The target is a gliding motility-associated C-terminal domain-containing protein from Cyclobacteriaceae: MIVRVTDRDGNTLDKFFEISRFRQDINEIEVFNTFTPDGDGMNDTWGVPEIRFYRGARVQVFERSGERVFYTEDPDVRWDGTYQGKELPVGTYYWVLELRETGETRRGMLNLIRK

The starting binder is an antibody Fv: VH: QVQLVQSGAEVKKPGSSVKVSCKASGGSLGVHRYSWVRQAPGQGLEWMGWIMPIIGLPNYAQKFQGRVIITADESSNTAYMELNSLKSEDTAVYYCAKSLGYDDDNPYKNLGGGMRIWGQGTMVTVSS VL: DIVLTQTPLSLPVSLGDQASISCRSSQSLLNYFGYNSLHWYLQKPGQSPKLLIYKASNRASGVPDRFSGSGSGTDFTLKISRVEAEDLGVYFCSQDYNPDGITFGAGTKLELK

Here is the predicted structure of the unmutated complex.
Amino acid sequence: MIVRVTDRDGNTLDKFFEISRFRQDINEIEVFNTFTPDGDGMNDTWGVPEIRFYRGARVQVFERSGERVFYTEDPDVRWDGTYQGKELPVGTYYWVLELRETGETRRGMLNLIRK
Amino acid sequence: QVQLVQSGAEVKKPGSSVKVSCKASGGSLGVHRYSWVRQAPGQGLEWMGWIMPIIGLPNYAQKFQGRVIITADESSNTAYMELNSLKSEDTAVYYCAKSLGYDDDNPYKNLGGGMRIWGQGTMVTVSS
Amino acid sequence: DIVLTQTPLSLPVSLGDQASISCRSSQSLLNYFGYNSLHWYLQKPGQSPKLLIYKASNRASGVPDRFSGSGSGTDFTLKISRVEAEDLGVYFCSQDYNPDGITFGAGTKLELK
């Protein structure tokens, strides 16, 4: 993008700017570590909607034996704590957030709770 | 072609430690499990533990809890197993093995189960 | 720990025979994801184990179709429809249903009569 600045006397200065519409620091993304998919309308799903601001982001969730139980690249897709239509047990799961183009990765724990 | 290449044979004294390396060629780390399995001469297979580098947390067999340390270095595509307080009954061939996980490019393609790729084995002899 | 009991421990055969190896688990291996966490390996003398069958019934890449796995829950079977010389060795079943306690059966030695 070129921005032209003109003063009162008609003098101009052109400046070239590269505009990135995406954030760069993966550590700024807020990732919640708990959800309660028990059907009460509160915290029934888990997701990372801020990936909309990052190019090439993906979100994965693994259970402790290494099976992947959730995958998305879409900021609007959320996990309901099921796998192939079956409810997964309460416990600790592991989320992984990656920027595919840079290889930057964050990881953490995700507690699935049901009453 | 994916291969696991392990460090060379070792002779150790009782009470010492050994650290065996397992270098993976090709592919990305992350979604695959790396297990350590040993086999004493003339005996069956014994699982020691595993690590899934993308999660970063190891799981250990109860028998080895407190004596084994399993780690992974993602930058070098290398997994490690360290066994401390060695005894003569720890004399065995030590294998690393890789379980394939999900495809990086097709997230719905499951590449397998079980320990698909095995290293060549590392003989560790513990003698006084 | 989940105990896997293999039978027989030794299986003498002639080339061309059908062979059948049993693996029985002390508890069900049908996991929450809807598959049986039971795998079969062949170890030839002086070699590393090689995966034959994963998730009870799926052949690994490069494994001939004379190998088949079956069973669910606690009882599993590996069959070889026509034994060839390259099939000789020790067969192990293994479970990873419990990620904190992966175990192997004791092995079945397939050998010539």

The site combines strands bearing F62, Y94 and V96, alongside R58, Q60, E98 and R107, with loops spanning E63 to R68 and Y83 to L88. Numbering is sequential along each chain; binder residues are marked heavy or light, and all others are the target's. Nothing here is measured: structures and outcomes alike are predictions.

## Mutant 1: heavy CDR3

Carrying Y to L at heavy position 102, P to R at heavy 107 and N to Q at heavy 110, the modelled complex appears far less stable than the baseline, initially the starting design. No reliable pose emerges. Leucine cannot reproduce the hydrogen bond from heavy Y102 to E67, and arginine may repel R68, which heavy P107 contacts.

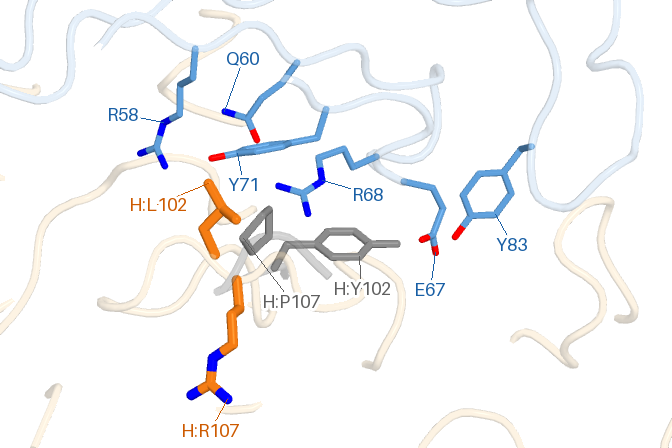
Heavy Y102L and P107R near target E67, R68 and Y71, with old side chains gray, new ones orange and target residues blue. Each close-up shows one of several predicted models, with close polar atoms joined by dashes; some don't hold up in repeat predictions, and the text doesn't count them.

## Mutant 2: heavy CDR2 and light CDR1

Together, I to V at heavy position 54, Y to L at light 32 and Y to I at light 35 greatly weaken the predicted interaction. The pose is uncertain, but these smaller side chains plausibly sacrifice packing on F62, V96 and P89, and isoleucine cannot replace light Y35's hydrogen bond to E67.

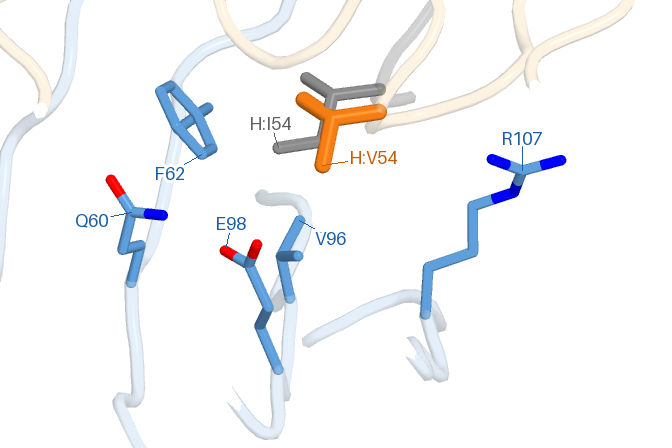
Heavy I54V near target F62, V96 and R107.

## Mutant 3: heavy CDR1 and light CDR3

With V to Y at heavy position 31 and D to G at light 96, predicted binding is stronger than the baseline's. Valine only grazes F62; tyrosine packs against Q60 and F62 and hydrogen-bonds to R58, Q60 and E98. Light 96 makes no steady contact, so tyrosine is the likelier, though unisolated, contributor. A salt bridge forms between heavy D104 and R58, while that between heavy E74 and R107 disappears. Both substitutions enter the baseline.

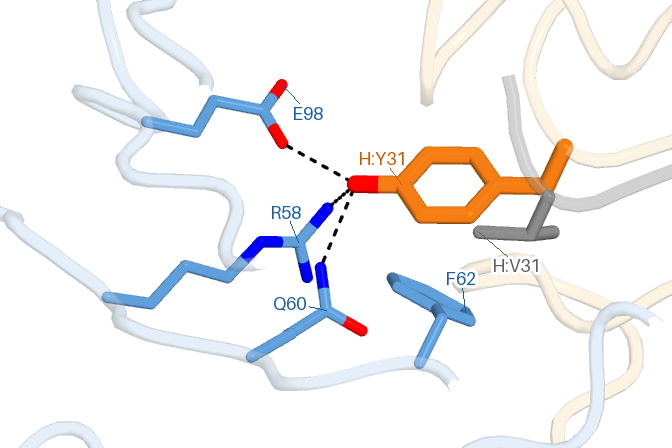
Heavy V31Y with target R58, Q60, F62 and E98.

## Mutant 4: both chains

The mutant with I to F at heavy position 55, G to Y at heavy 112 and F to D at light 33 is predicted to be a far worse binder. Heavy F55 gains contacts, but the pose shifts and heavy Y112 finds no steady partner. Light D33 abandons phenylalanine's packing on E63, E67, V69 and Y83, perhaps repelled by the glutamates. Hydrogen bonds from heavy R33 to S65 and light Y35 to E67 also vanish.

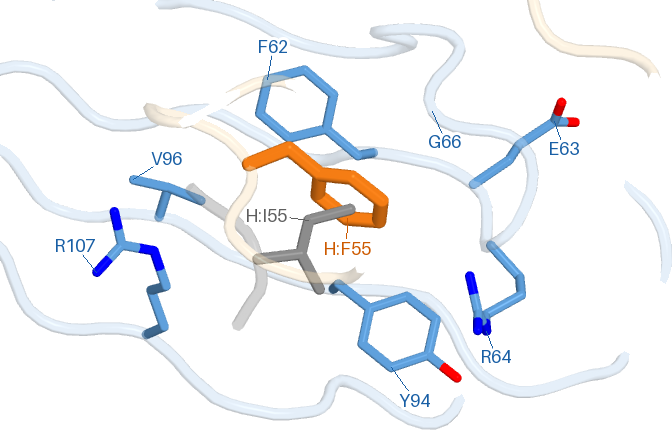
Heavy I55F among target F62, R64, G66 and Y94.

## Mutant 5: heavy 57 and 110, light 37

Carrying L to I at heavy position 57, N to P at heavy 110 and S to Y at light 37, the modelled complex appears much less stable, with no dependable pose. In the baseline, heavy L57 rests on Y94, heavy N110 grazes E67 and light S37 has no steady partner. These contacts suggest no clear cause.

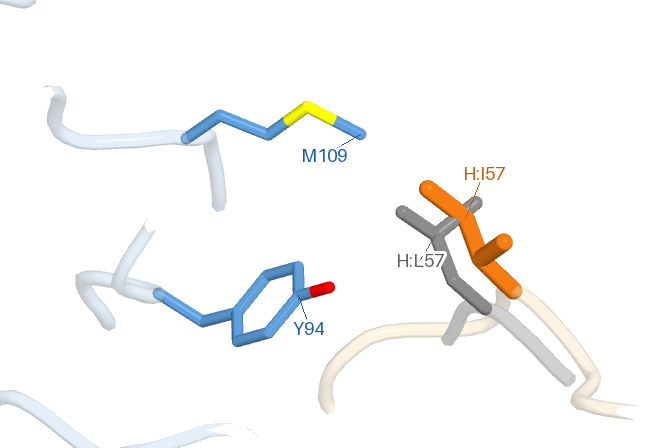
Heavy L57I near target Y94 and M109.

## Mutant 6: heavy 110 and light 37

N to P at heavy position 110 with S to Y at light 37 sharply weakens the predicted interaction. The pose is again unresolved, so the previous loss does not require heavy I57.

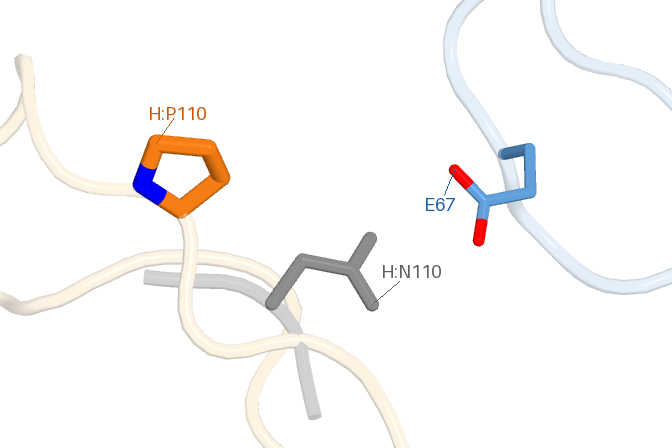
Heavy N110P near target E67, with the mutant laid onto the baseline pose.

## Mutant 7: heavy 33 and 102, light 99

With R to T at heavy position 33, Y to F at heavy 102 and P to L at light 99, computed binding is far weaker. No trustworthy pose results. Threonine may be too short to reach the S65 backbone, phenylalanine lacks a hydroxyl for E67, and leucine may disturb proline's fit against R64 and S65.

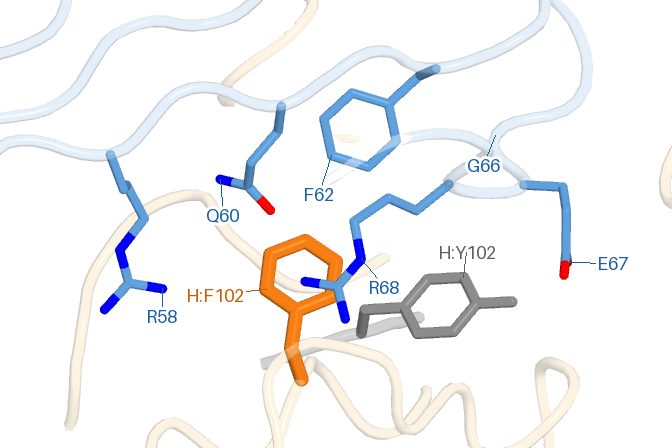
Heavy Y102F near target E67 and R68.

## Mutant 8: heavy 57 and 110

The mutant with L to I at heavy position 57 and N to P at heavy 110 is predicted to bind about as well as the baseline. Isoleucine keeps the Y94 packing and proline still grazes E67. Comparison with mutant 5 implicates light Y37 in that background. The baseline stands.

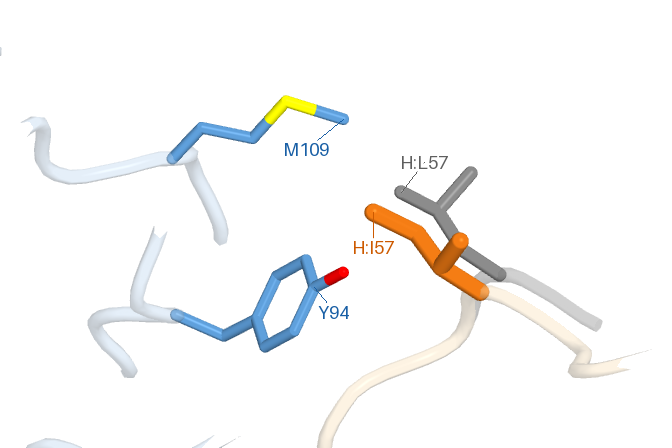
Heavy L57I beside target Y94 and M109.

## Mutant 9: the heavy CDRs

Carrying Y to R at heavy position 31, I to R at heavy 55 and Y to L at heavy 102, the modelled complex appears far less stable. Its pose is unreliable. The arginines probably suit a surface bearing R58 and R107 poorly, and leucine again removes the hydroxyl that meets E67.

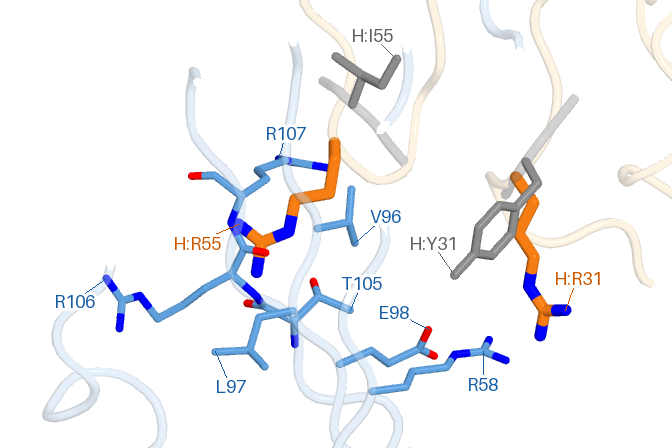
Heavy Y31R and I55R near target R58, V96, E98 and R107, with the mutant laid onto the baseline pose.

## Mutant 10: heavy 52 and 104, light 35

Together, M to L at heavy position 52, D to R at heavy 104 and Y to R at light 35 weaken the predicted interaction. Heavy L52 keeps G66 but loses F62. Heavy R104 pairs with E98, yet puts like charge beside R58, aspartate's former partner. Light R35 forms a salt bridge with E67, replacing a hydrogen bond and packing. The new ion pairs apparently fail to repay the losses.

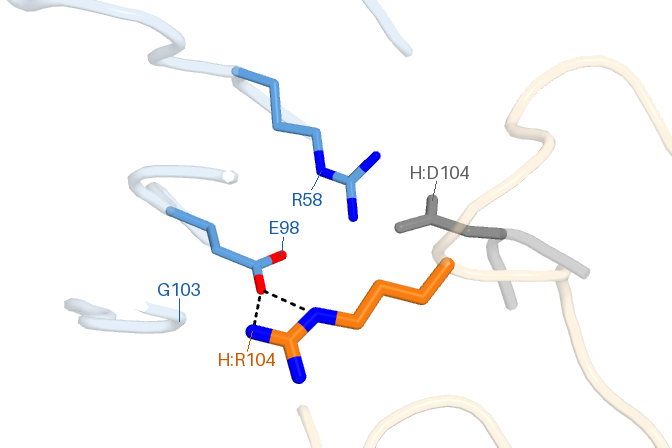
Heavy D104R with target R58 and E98.

## Mutant 11: heavy 57 and 110, light 58

With L to I at heavy position 57, N to P at heavy 110 and N to D at light 58, predicted binding is stronger. Heavy I57 retains Y94, heavy P110 grazes E67 and Y83, and the backbones of heavy L111 and G112 now hydrogen-bond to E67. Only light D58 separates this from mutant 8; lacking steady target contact, it presumably acts indirectly. All three substitutions join the baseline.

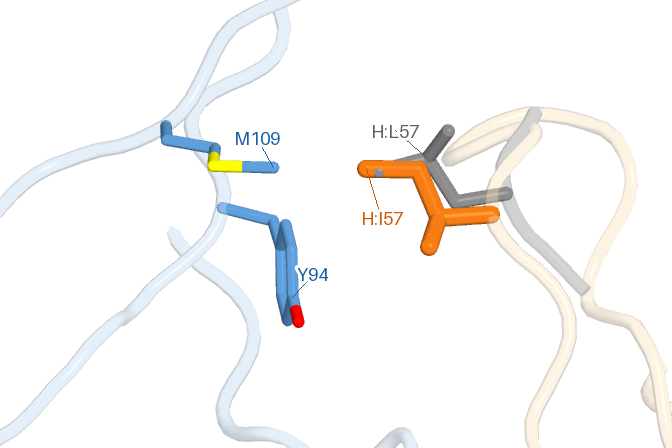
Heavy L57I against target Y94, with M109 also drawn.

## Mutant 12: heavy 105 and light 37

The mutant with D to N at heavy position 105 and S to Y at light 37 is predicted to be a much worse binder, with no settled pose. Neither original residue steadily touches the target, so contacts leave this unexplained.

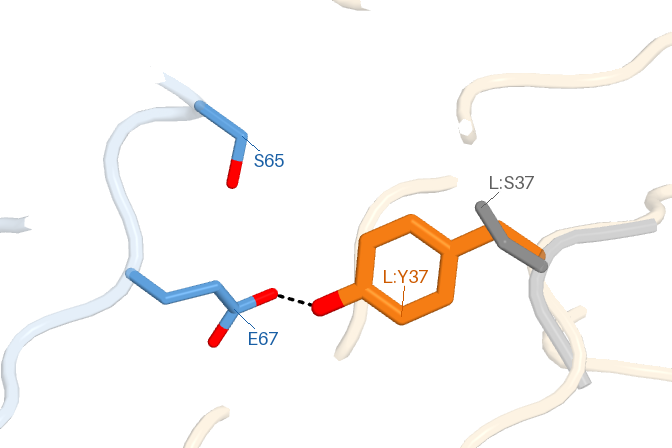
Light S37Y near target S65 and E67.

## Mutant 13: heavy 54 and 55, light 35

Carrying I to S at heavy position 54, I to K at heavy 55 and Y to F at light 35, the modelled complex appears far less stable. No convincing pose is found. Serine and lysine likely match the hydrophobic F62, Y94 and V96 poorly, while phenylalanine cannot hydrogen-bond to E67.

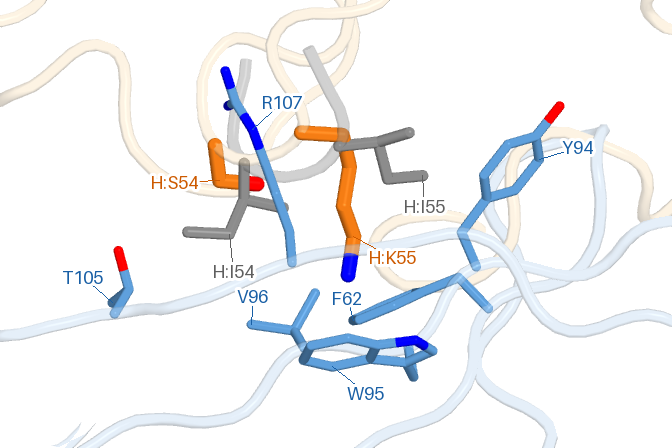
Heavy I54S and I55K near target F62, Y94 and V96, with the mutant laid onto the baseline pose.

## Mutant 14: heavy 58 and 116, light 37

Together, P to I at heavy position 58, R to D at heavy 116 and S to Y at light 37 greatly strengthen the predicted interaction. Neither heavy position steadily contacts the target, and light Y37 only brushes E67. Elsewhere, heavy Y31 gains V96, heavy I57 takes over R64 packing from heavy W50, and the heavy Y108 backbone bonds to Q84, while light Y32 leaves L88 and P89. This suggests loop rearrangement, with light Y37's effect depending on its companions. All three are kept.

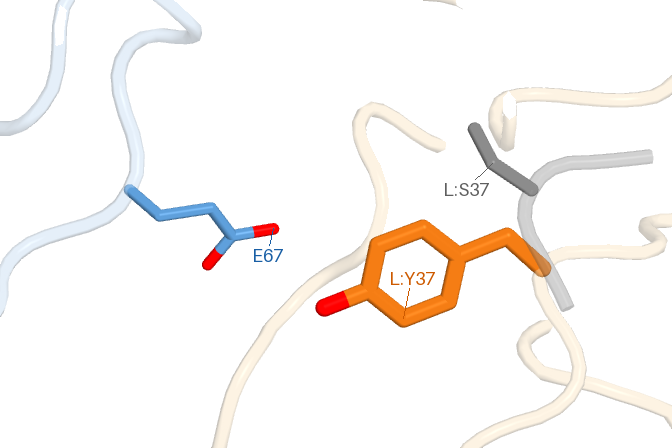
Light S37Y beside target E67.

## Mutant 15: heavy 31 and 55

With Y to V at heavy position 31 and I to L at heavy 55, computed binding is weaker. Leucine preserves packing on F62 and Y94, whereas valine retains only F62 and loses the hydrogen bonds to Q60 and E98. Losing tyrosine is the likelier cause, consistent with mutant 3.

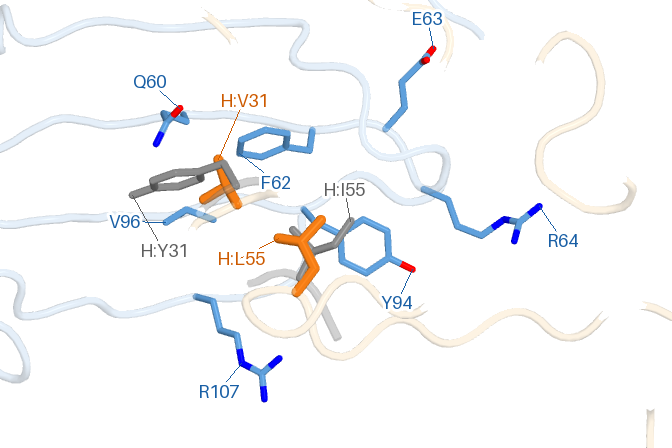
Heavy Y31V and I55L near target Q60, F62, Y94 and V96.

## What the target asks of a binder

The best design is mutant 14, predicted to bind far better than the start, with a confidently modelled interface: VH: QVQLVQSGAEVKKPGSSVKVSCKASGGSLGYHRYSWVRQAPGQGLEWMGWIMPIIGIINYAQKFQGRVIITADESSNTAYMELNSLKSEDTAVYYCAKSLGYDDDNPYKPLGGGMDIWGQGTMVTVSS VL: DIVLTQTPLSLPVSLGDQASISCRSSQSLLNYFGYNYLHWYLQKPGQSPKLLIYKASDRASGVPDRFSGSGSGTDFTLKISRVEAEDLGVYFCSQGYNPDGITFGAGTKLELK

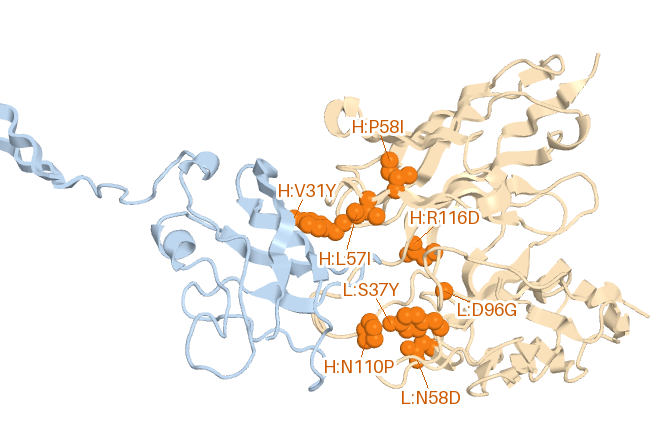
The final complex, target pale blue and binder pale orange, with side chains that differ from the start as orange spheres.

On the strands, the predictions favor tyrosine at heavy 31, its ring against F62 and V96 and its hydroxyl toward Q60 and E98. Hydrophobic heavy M52, I54, I55 and I57 cover the patch formed by F62, Y94 and V96.

Around it, they favor complementary polar partners: heavy E74 for R107, light D100 for R64, heavy R33 for the S65 backbone, and heavy Y102 with nearby backbone groups for E67. Light Y32, F33 and Y35 supply aromatic packing and hydrogen bonds along the Y83 to L88 loop.

They disfavor combinations that put charge on the hydrophobic patch, bring arginine near R58, or strip these aromatics and their hydroxyls, although individual blame mostly remains uncertain. Positions with little direct contact also matter, and are best judged in combination: light Y37 accompanies both large predicted losses and a large predicted gain.